The target is a heavy metal transport/detoxification protein from the Microgenomates group, or possibly one domain of it.

Target sequence: MFDRLKKMFGKSEAPVGTTTWTAHISGMHCGSCAMNIDSALEELDGVIDAHTDYRSNTLTLRVKAEFSTNLENEKKVREIVAGLGYKMEKVER

The binder is an antibody Fv with a heavy chain (HC) and a light chain (LC), each numbered sequentially.

Starting design: VH: EVQLVESGGGLVQPGGSLRLSCAASGFTFDVDDMHWVRQAPGKGLEWVSAIFVSSGTTYYADSVKGRFTISRDNSKNTLYLQMNSLRAEDTAVYYCARREVDLDVVGIGLYVWGQGTLVTVSS VL: DIQMTQSPSSLSASVGDRVTITCQASQDIDNRVNWYQQKPGKAPKLLIYDTSNLDTGVPSRFSGSGSGTDFTFTISSLQPEDIATYYCQQTASIKWTFGQGTKVEIK

Here is the predicted structure of the unmutated complex.
Amino acid sequence: MFDRLKKMFGKSEAPVGTTTWTAHISGMHCGSCAMNIDSALEELDGVIDAHTDYRSNTLTLRVKAEFSTNLENEKKVREIVAGLGYKMEKVER
Amino acid sequence: EVQLVESGGGLVQPGGSLRLSCAASGFTFDVDDMHWVRQAPGKGLEWVSAIFVSSGTTYYADSVKGRFTISRDNSKNTLYLQMNSLRAEDTAVYYCARREVDLDVVGIGLYVWGQGTLVTVSS
Amino acid sequence: DIQMTQSPSSLSASVGDRVTITCQASQDIDNRVNWYQQKPGKAPKLLIYDTSNLDTGVPSRFSGSGSGTDFTFTISSLQPEDIATYYCQQTASIKWTFGQGTKVEIK
């Protein structure tokens, strides 16, 4: 019931069959660094888009619902972020 | 301590196929990325492909996408590059590269490279 | 893709000279630059990672500096064994790119 109101306060409404993840990313120092994370994650099957904000240290990831239900996909995202030299903290869905 | 040995290069006709191997020795961490980089005779270095060995997530250069497949066998600590539909422009020495430290150590871009294996695509 | 523009493409210098090679990235890449030495018929050898860190066993005459988009590699006193081609590499992206190389020769 009140979940619809939360969507209206913080974000664009997600397309049907999608889920939004948020995560904290530590170690970023530039907007271009954030764009490299976004580009790498956007190549994954099931990722619609990625937005990393280096100033607030947040990653917002829009994914297809089946991406979110596959437990290995958080591991993929975490590995890619680590491979670029940053650390992904707890994921909220 | 980490050592990489490429093999499987050789002479192949255009349109042919070849599988390269990269045997890694030393130690294994939870999360590693491994890469293929090539160098055409007398030319510079060109990145080809990457894999994250734990998840199997892969990335490709546009020039090889759809023709090359990077893979690995973690039980053998071995990286592969399956090359199909080979072209003359694929002629190069192929190197594998692996991160020398655990990915959990933030911000370190230290990689070790193999000695390379030559692929020649010629009629 | 991140483009790395390396200068010069070649140089000749005398033993003992200071040699400077530069790389410019098409976007801010933090400190994510490596420098390699390649001798004829050999694999590239890492000298410097993450802008300024010498790999184990690399002589102290090699150094690196820079940040953001502008990076410099220096040989403080050129030695005969330093004849090679040198490459910069960005590792800020999964899809690495390299400078075109700088061939260093002794006069």

The site spans helical residues from S32 to E43 and from E72 to L84, plus loops around H29 and Y86. Residues marked HC or LC are the binder's; all others are the target's. Every structure and outcome here is computed, not measured.

## Round 1

What do HC D33->L and HC Y59->F do to the starting design?

Prediction: Together they are expected to enhance affinity, and become the baseline. In CDR-H2, HC F59 gives up tyrosine's hydrogen bond to the A40 backbone but still rests against A40, E43 and I80. HC L33 grazes G83, where aspartate had no stable contact. Less polar side chains may suit this patch, though neither substitution is tested alone.

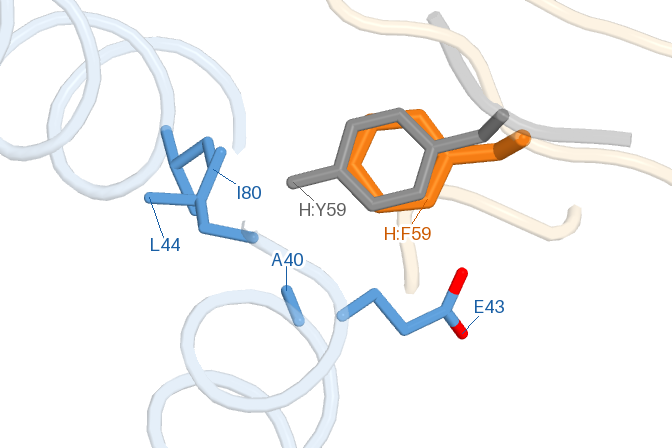
HC Y59->F beside A40, E43, L44 and I80, with the old side chain gray, the new one orange and target residues blue. The close-ups each come from a single predicted structure, whose polar contacts are dashed; only those that persist from model to model count as bonds in the text.

## Round 2

How does the baseline respond to HC S55->R, HC T57->N and LC A92->H?

Prediction: A large drop in affinity is expected. HC S55 hydrogen-bonded to E79, HC T57 lay against L44, and LC A92 brushed N36 and L84. The variant cannot be placed reliably, so the cause is unclear.

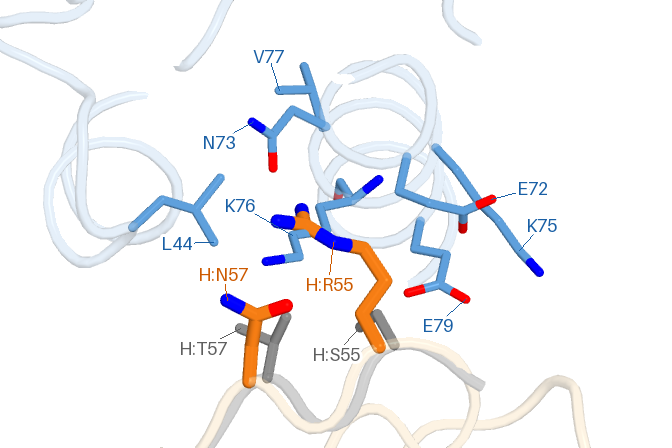
HC S55->R and HC T57->N overlaid on the baseline pose near L44, K76 and E79.

## Round 3

What follows from HC S54->Y, HC S55->Y and HC T57->L?

Prediction: The trio is expected to reduce affinity sharply. HC Y54 loses serine's hydrogen bond to K75, HC Y55 still bonds to E79, and HC L57 meets E43 instead of L44. The salt bridge from LC K95 to E43 also disappears. The added bulk may unseat CDR-H2.

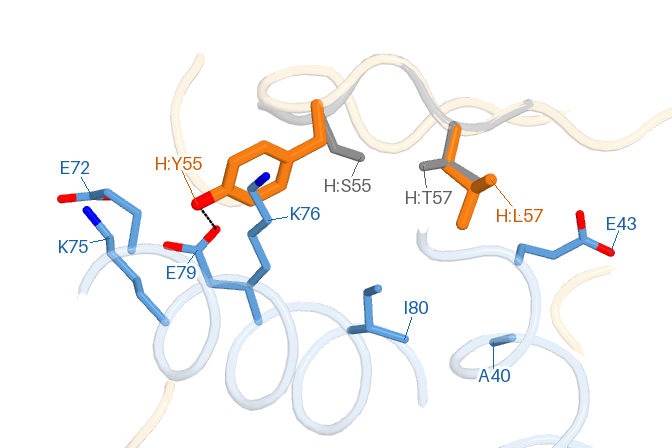
HC T57->L and HC S55->Y near E43, K76 and E79, with the old binder overlaid on the new pose.

## Round 4

What happens with HC F52->Q and HC R99->E?

Prediction: Expected affinity falls steeply. HC F52 covered E79, I80 and G83, while HC R99 hydrogen-bonded to the G83 backbone. No dependable pose emerges; losing the ring or reversing the charge could be responsible.

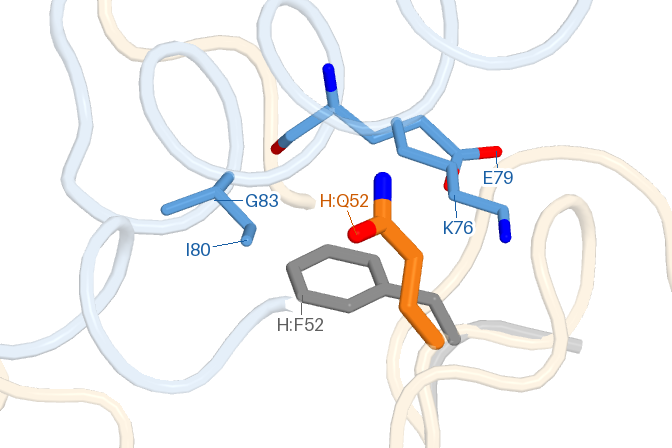
HC F52->Q overlaid on the baseline pose near E79, I80 and G83.

## Round 5

How do HC F52->V, LC D30->P and LC A92->K fare?

Prediction: They are expected to reduce affinity greatly. The pose is again uncertain. Valine offers less surface than the HC F52 ring, proline cannot reproduce LC D30's hydrogen bond to H29, and lysine may crowd N36 and L84.

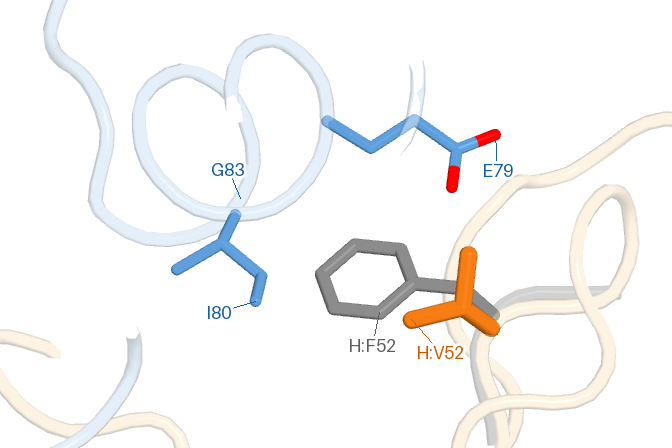
HC F52->V overlaid on the baseline pose beside E79, I80 and G83.

## Round 6

What is the effect of HC S55->T?

Prediction: This substitution is expected to enhance affinity, and joins the baseline. Threonine keeps serine's hydrogen bond to E79 and extends its packing from K76 to E72, K75 and E79. The extra methyl group probably fills space along the helix while preserving the hydroxyl.

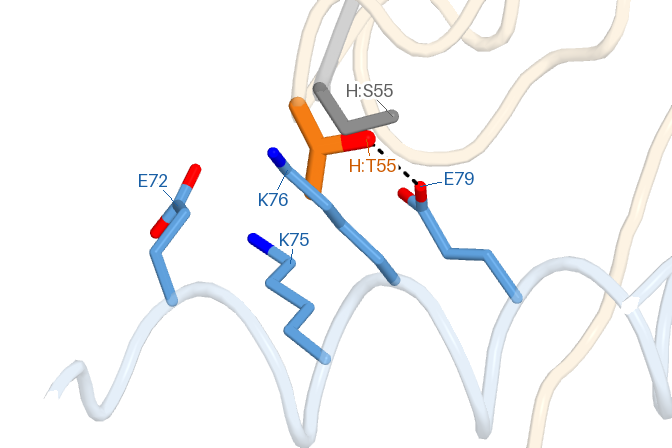
HC S55->T among E72, K75, K76 and E79.

## Round 7

What comes of HC T55->V, HC V101->N and LC D30->S?

Prediction: Lower affinity is expected. HC V55, lacking a hydroxyl, loses the bond to E79, and LC S30 loses the bond to H29. HC N101 trades packing against G83 for hydrogen bonds to the E79 and G83 backbones, which apparently do not compensate.

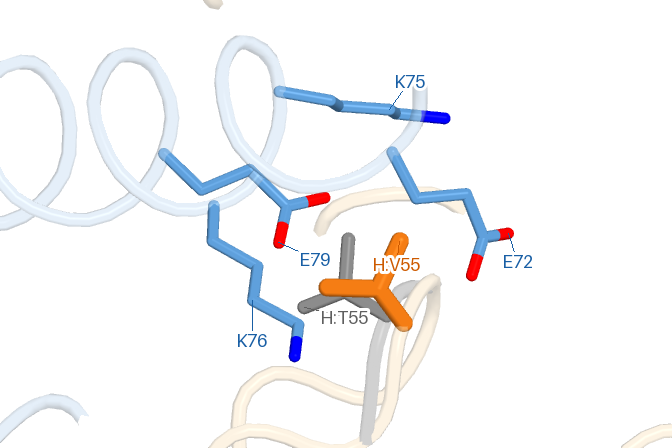
HC T55->V beside E72, K75, K76 and E79.

## Round 8

What does HC D104->P do in CDR-H3?

Prediction: It is expected to reduce affinity substantially. Aspartate only skimmed R78 and K87, but proline makes no lasting contact and the pose shifts. HC L103 leaves R78 and E79, and HC S54 loses K75. Proline's rigid backbone may distort the loop.

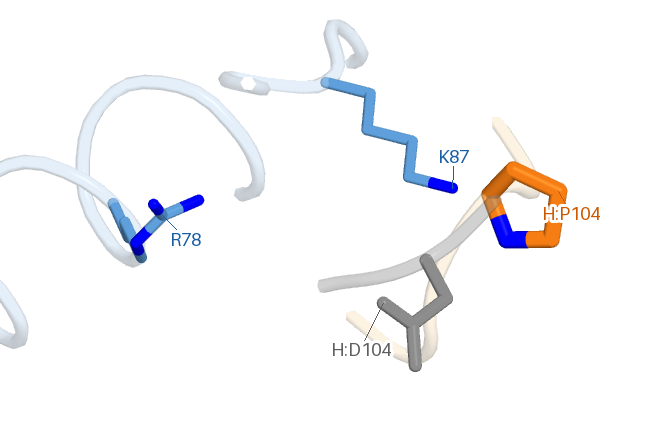
HC D104->P near R78 and K87.

## Round 9

How does the design take HC V31->P, LC D28->N and LC I94->V?

Prediction: The set is expected to reduce affinity. HC P31 barely reaches E79, which valine lay against. LC N28 stays on C30, but its backbone bond to S32 is gone. LC V94 still touches L84. Small losses may add up.

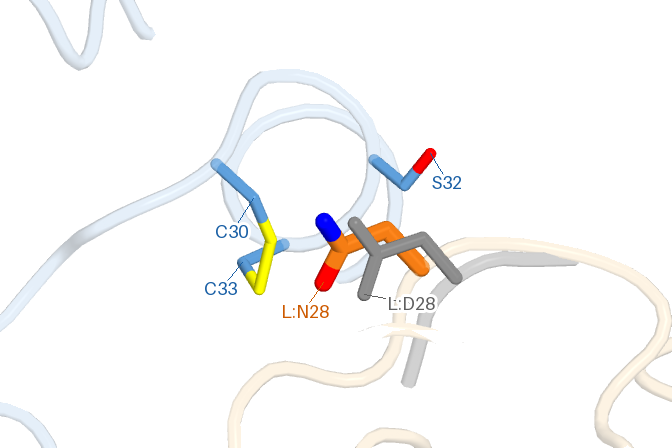
LC D28->N near C30, S32 and C33.

## Round 10

What results from HC V106->N and LC D30->N?

Prediction: Affinity is expected to decline. HC N106 exchanges packing on S26 and G27 for hydrogen bonds to S26 and the K87 backbone. LC N30 touches H29 without aspartate's hydrogen bond, and HC G107 loses its backbone bond to G85. New polar contacts seem not to offset these losses.

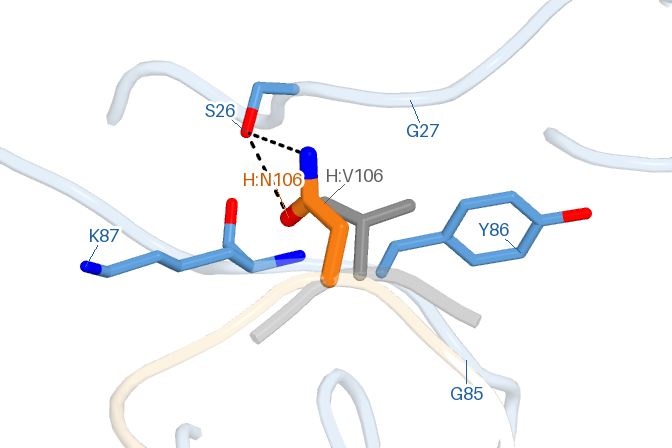
HC V106->N near S26, G27 and K87.

## Round 11

Where do HC F59->W, LC R32->I and LC A92->V lead?

Prediction: A large reduction in affinity is expected. HC W59 retains I80 but leaves A40 and E43, perhaps because its ring is too large. LC I32 loses arginine's hydrogen bond to the L84 backbone, and LC V92 loses its own backbone bond to N36.

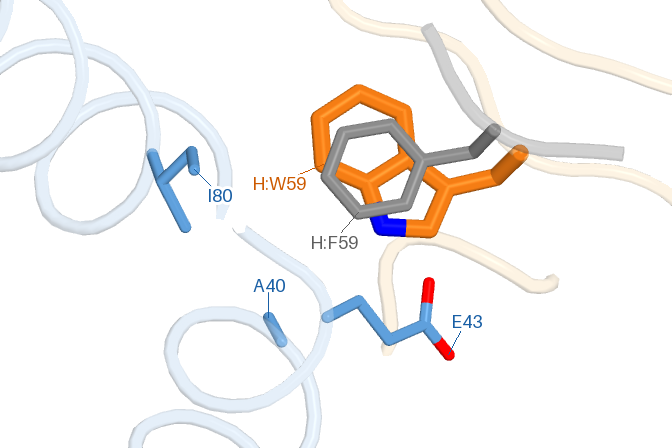
HC F59->W beside A40, E43 and I80.

## Round 12

What happens with HC R99->Q, HC L110->E and LC R32->K?

Prediction: The combination is expected to enhance affinity, and all three carry forward. HC Q99 preserves the hydrogen bond to the G83 backbone without a positive charge. LC K32 lies against Y86 instead of bonding to L84. HC position 110 has no stable target contact before or after. These contacts do not clearly explain the gain.

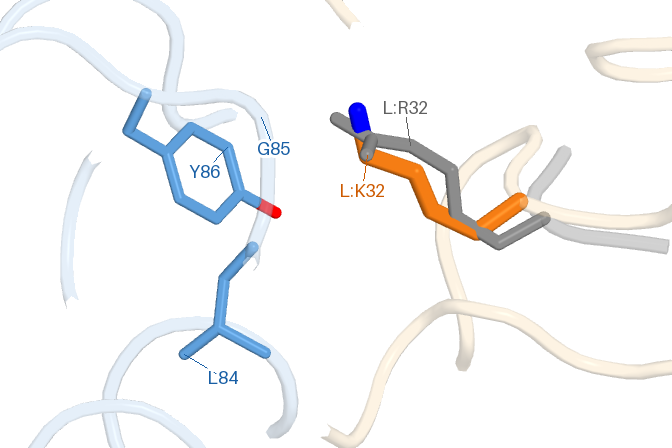
LC R32->K near L84, G85 and Y86.

## Round 13

What is the effect of HC G107->A?

Prediction: Expected affinity is about unchanged, and the baseline keeps glycine. The backbone bond to G85 disappears, as do HC D104's salt bridge to R78 and HC V106's packing. Why this costs so little is not evident.

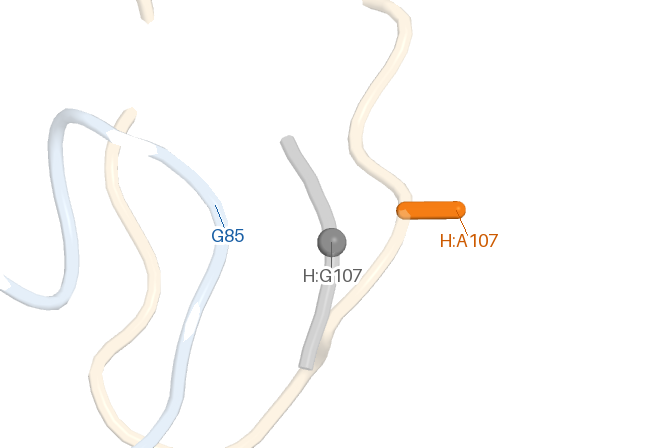
HC G107->A beside G85.

## Round 14

How does HC I108->Y compare?

Prediction: Affinity is expected to hold roughly steady, so isoleucine stays. Tyrosine keeps the contact with G85 and adds packing on L84 and a hydrogen bond to its backbone. Extra contacts need not bring a benefit.

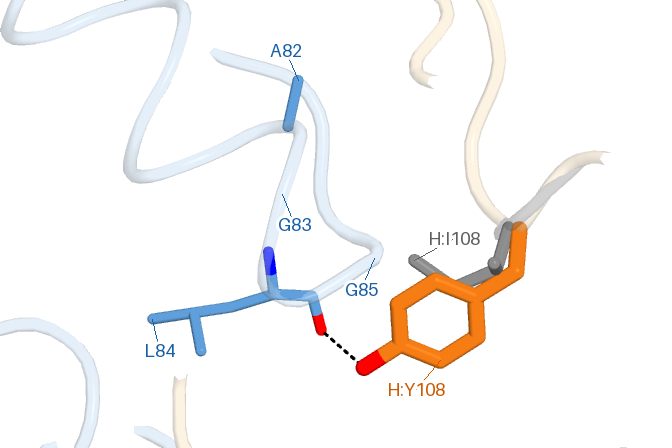
HC I108->Y near G83, L84 and G85.

## Round 15

What do HC T55->S, HC F59->W and LC D30->N do together?

Prediction: They are expected to reduce affinity severely. HC S55 reverses round 6 and packs only on K76. HC W59 hydrogen-bonds to E43 but again leaves A40. LC N30 moves from H29 to C33. Each could contribute.

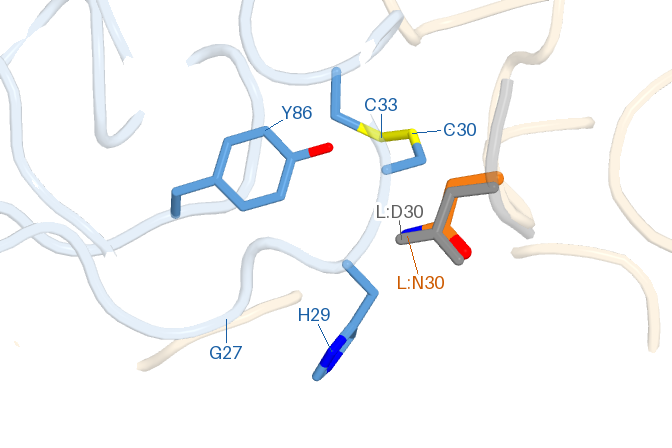
LC D30->N near H29, C30 and C33.

## Round 16

What follows from HC F52->M, HC D102->N and HC D104->N?

Prediction: Much lower affinity is expected. In a different pose, HC M52 keeps I80 and G83 but swaps E79 for L84. HC N102 brushes H29 and L84 to Y86 instead of A82. HC N104 loses the R78 salt bridge and the backbone bond to K87. The ring and the acidic residues may help orient the binder.

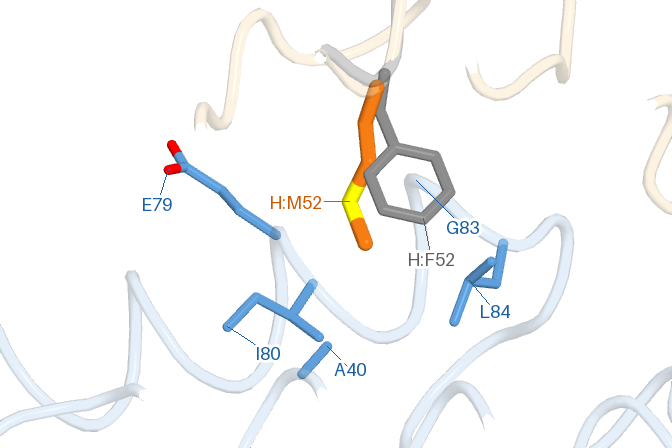
HC F52->M near E79, I80, G83 and L84, with the old binder overlaid on the new pose.

## Round 17

What does HC T55->H do?

Prediction: Histidine is expected to reduce affinity. It still bonds to E79, but packs on K76 and I80 rather than K75, K76 and E79. HC S54 loses K75, HC F52 loses G83 and HC F59 loses I80, suggesting that the ring displaces its neighbours.

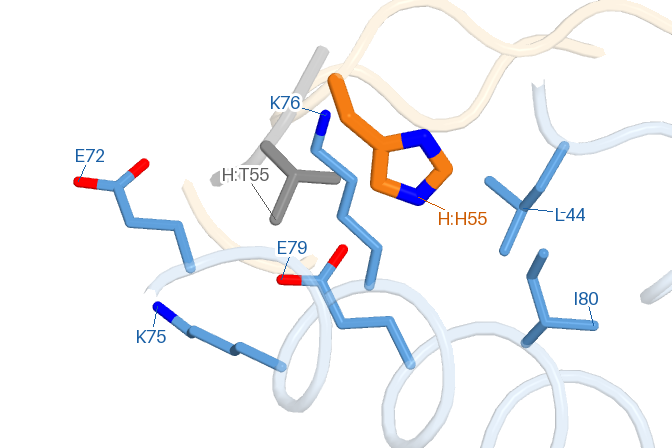
HC T55->H among K75, K76, E79 and I80.

## What this target wants

The best design comes from round 12 and carries HC D33->L, S55->T, Y59->F, R99->Q and L110->E, plus LC R32->K. Its predicted affinity is far above the start's, and its interface is modelled with confidence.

Final design: VH: EVQLVESGGGLVQPGGSLRLSCAASGFTFDVDLMHWVRQAPGKGLEWVSAIFVSTGTTFYADSVKGRFTISRDNSKNTLYLQMNSLRAEDTAVYYCARQEVDLDVVGIGEYVWGQGTLVTVSS VL: DIQMTQSPSSLSASVGDRVTITCQASQDIDNKVNWYQQKPGKAPKLLIYDTSNLDTGVPSRFSGSGSGTDFTFTISSLQPEDIATYYCQQTASIKWTFGQGTKVEIK

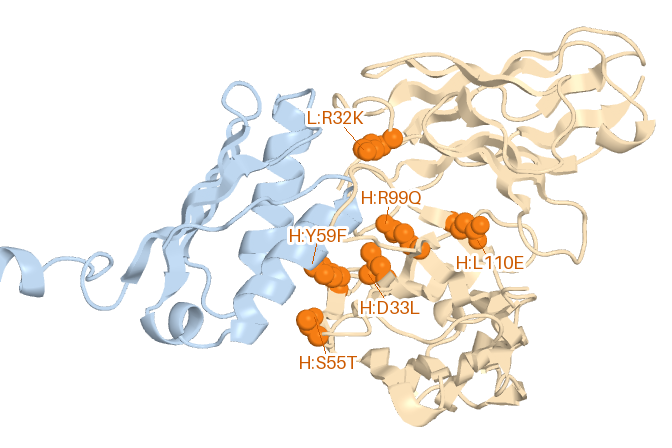
The final complex, with the target pale blue, the binder pale orange and side chains that differ from the start as orange spheres.

The predictions favor phenylalanine at HC 52 and HC 59, covering I80 and its surroundings, and small hydroxyl side chains at HC 54 and HC 55, bonding to K75 and E79. Threonine at HC 55 is the one improvement traced to a single substitution.

In CDR-H3, the favored design bonds to G83 through HC Q99, packs nonpolar HC V101, L103 and V106 against the target, and sets acidic HC D104 by R78. HC 107 tolerates alanine and HC 108 tyrosine. Elsewhere, LC D30 bonds to H29, LC K32 rests on Y86, small LC A92 sits by N36, LC I94 covers L84 and LC K95 pairs with E43.

The predictions argue against histidine at HC 55 and proline at HC 104. They also disfavor tryptophan at HC 59, bulk at HC 54 or LC 92, and replacing HC F52 or LC D30, although that evidence comes only from combined substitutions.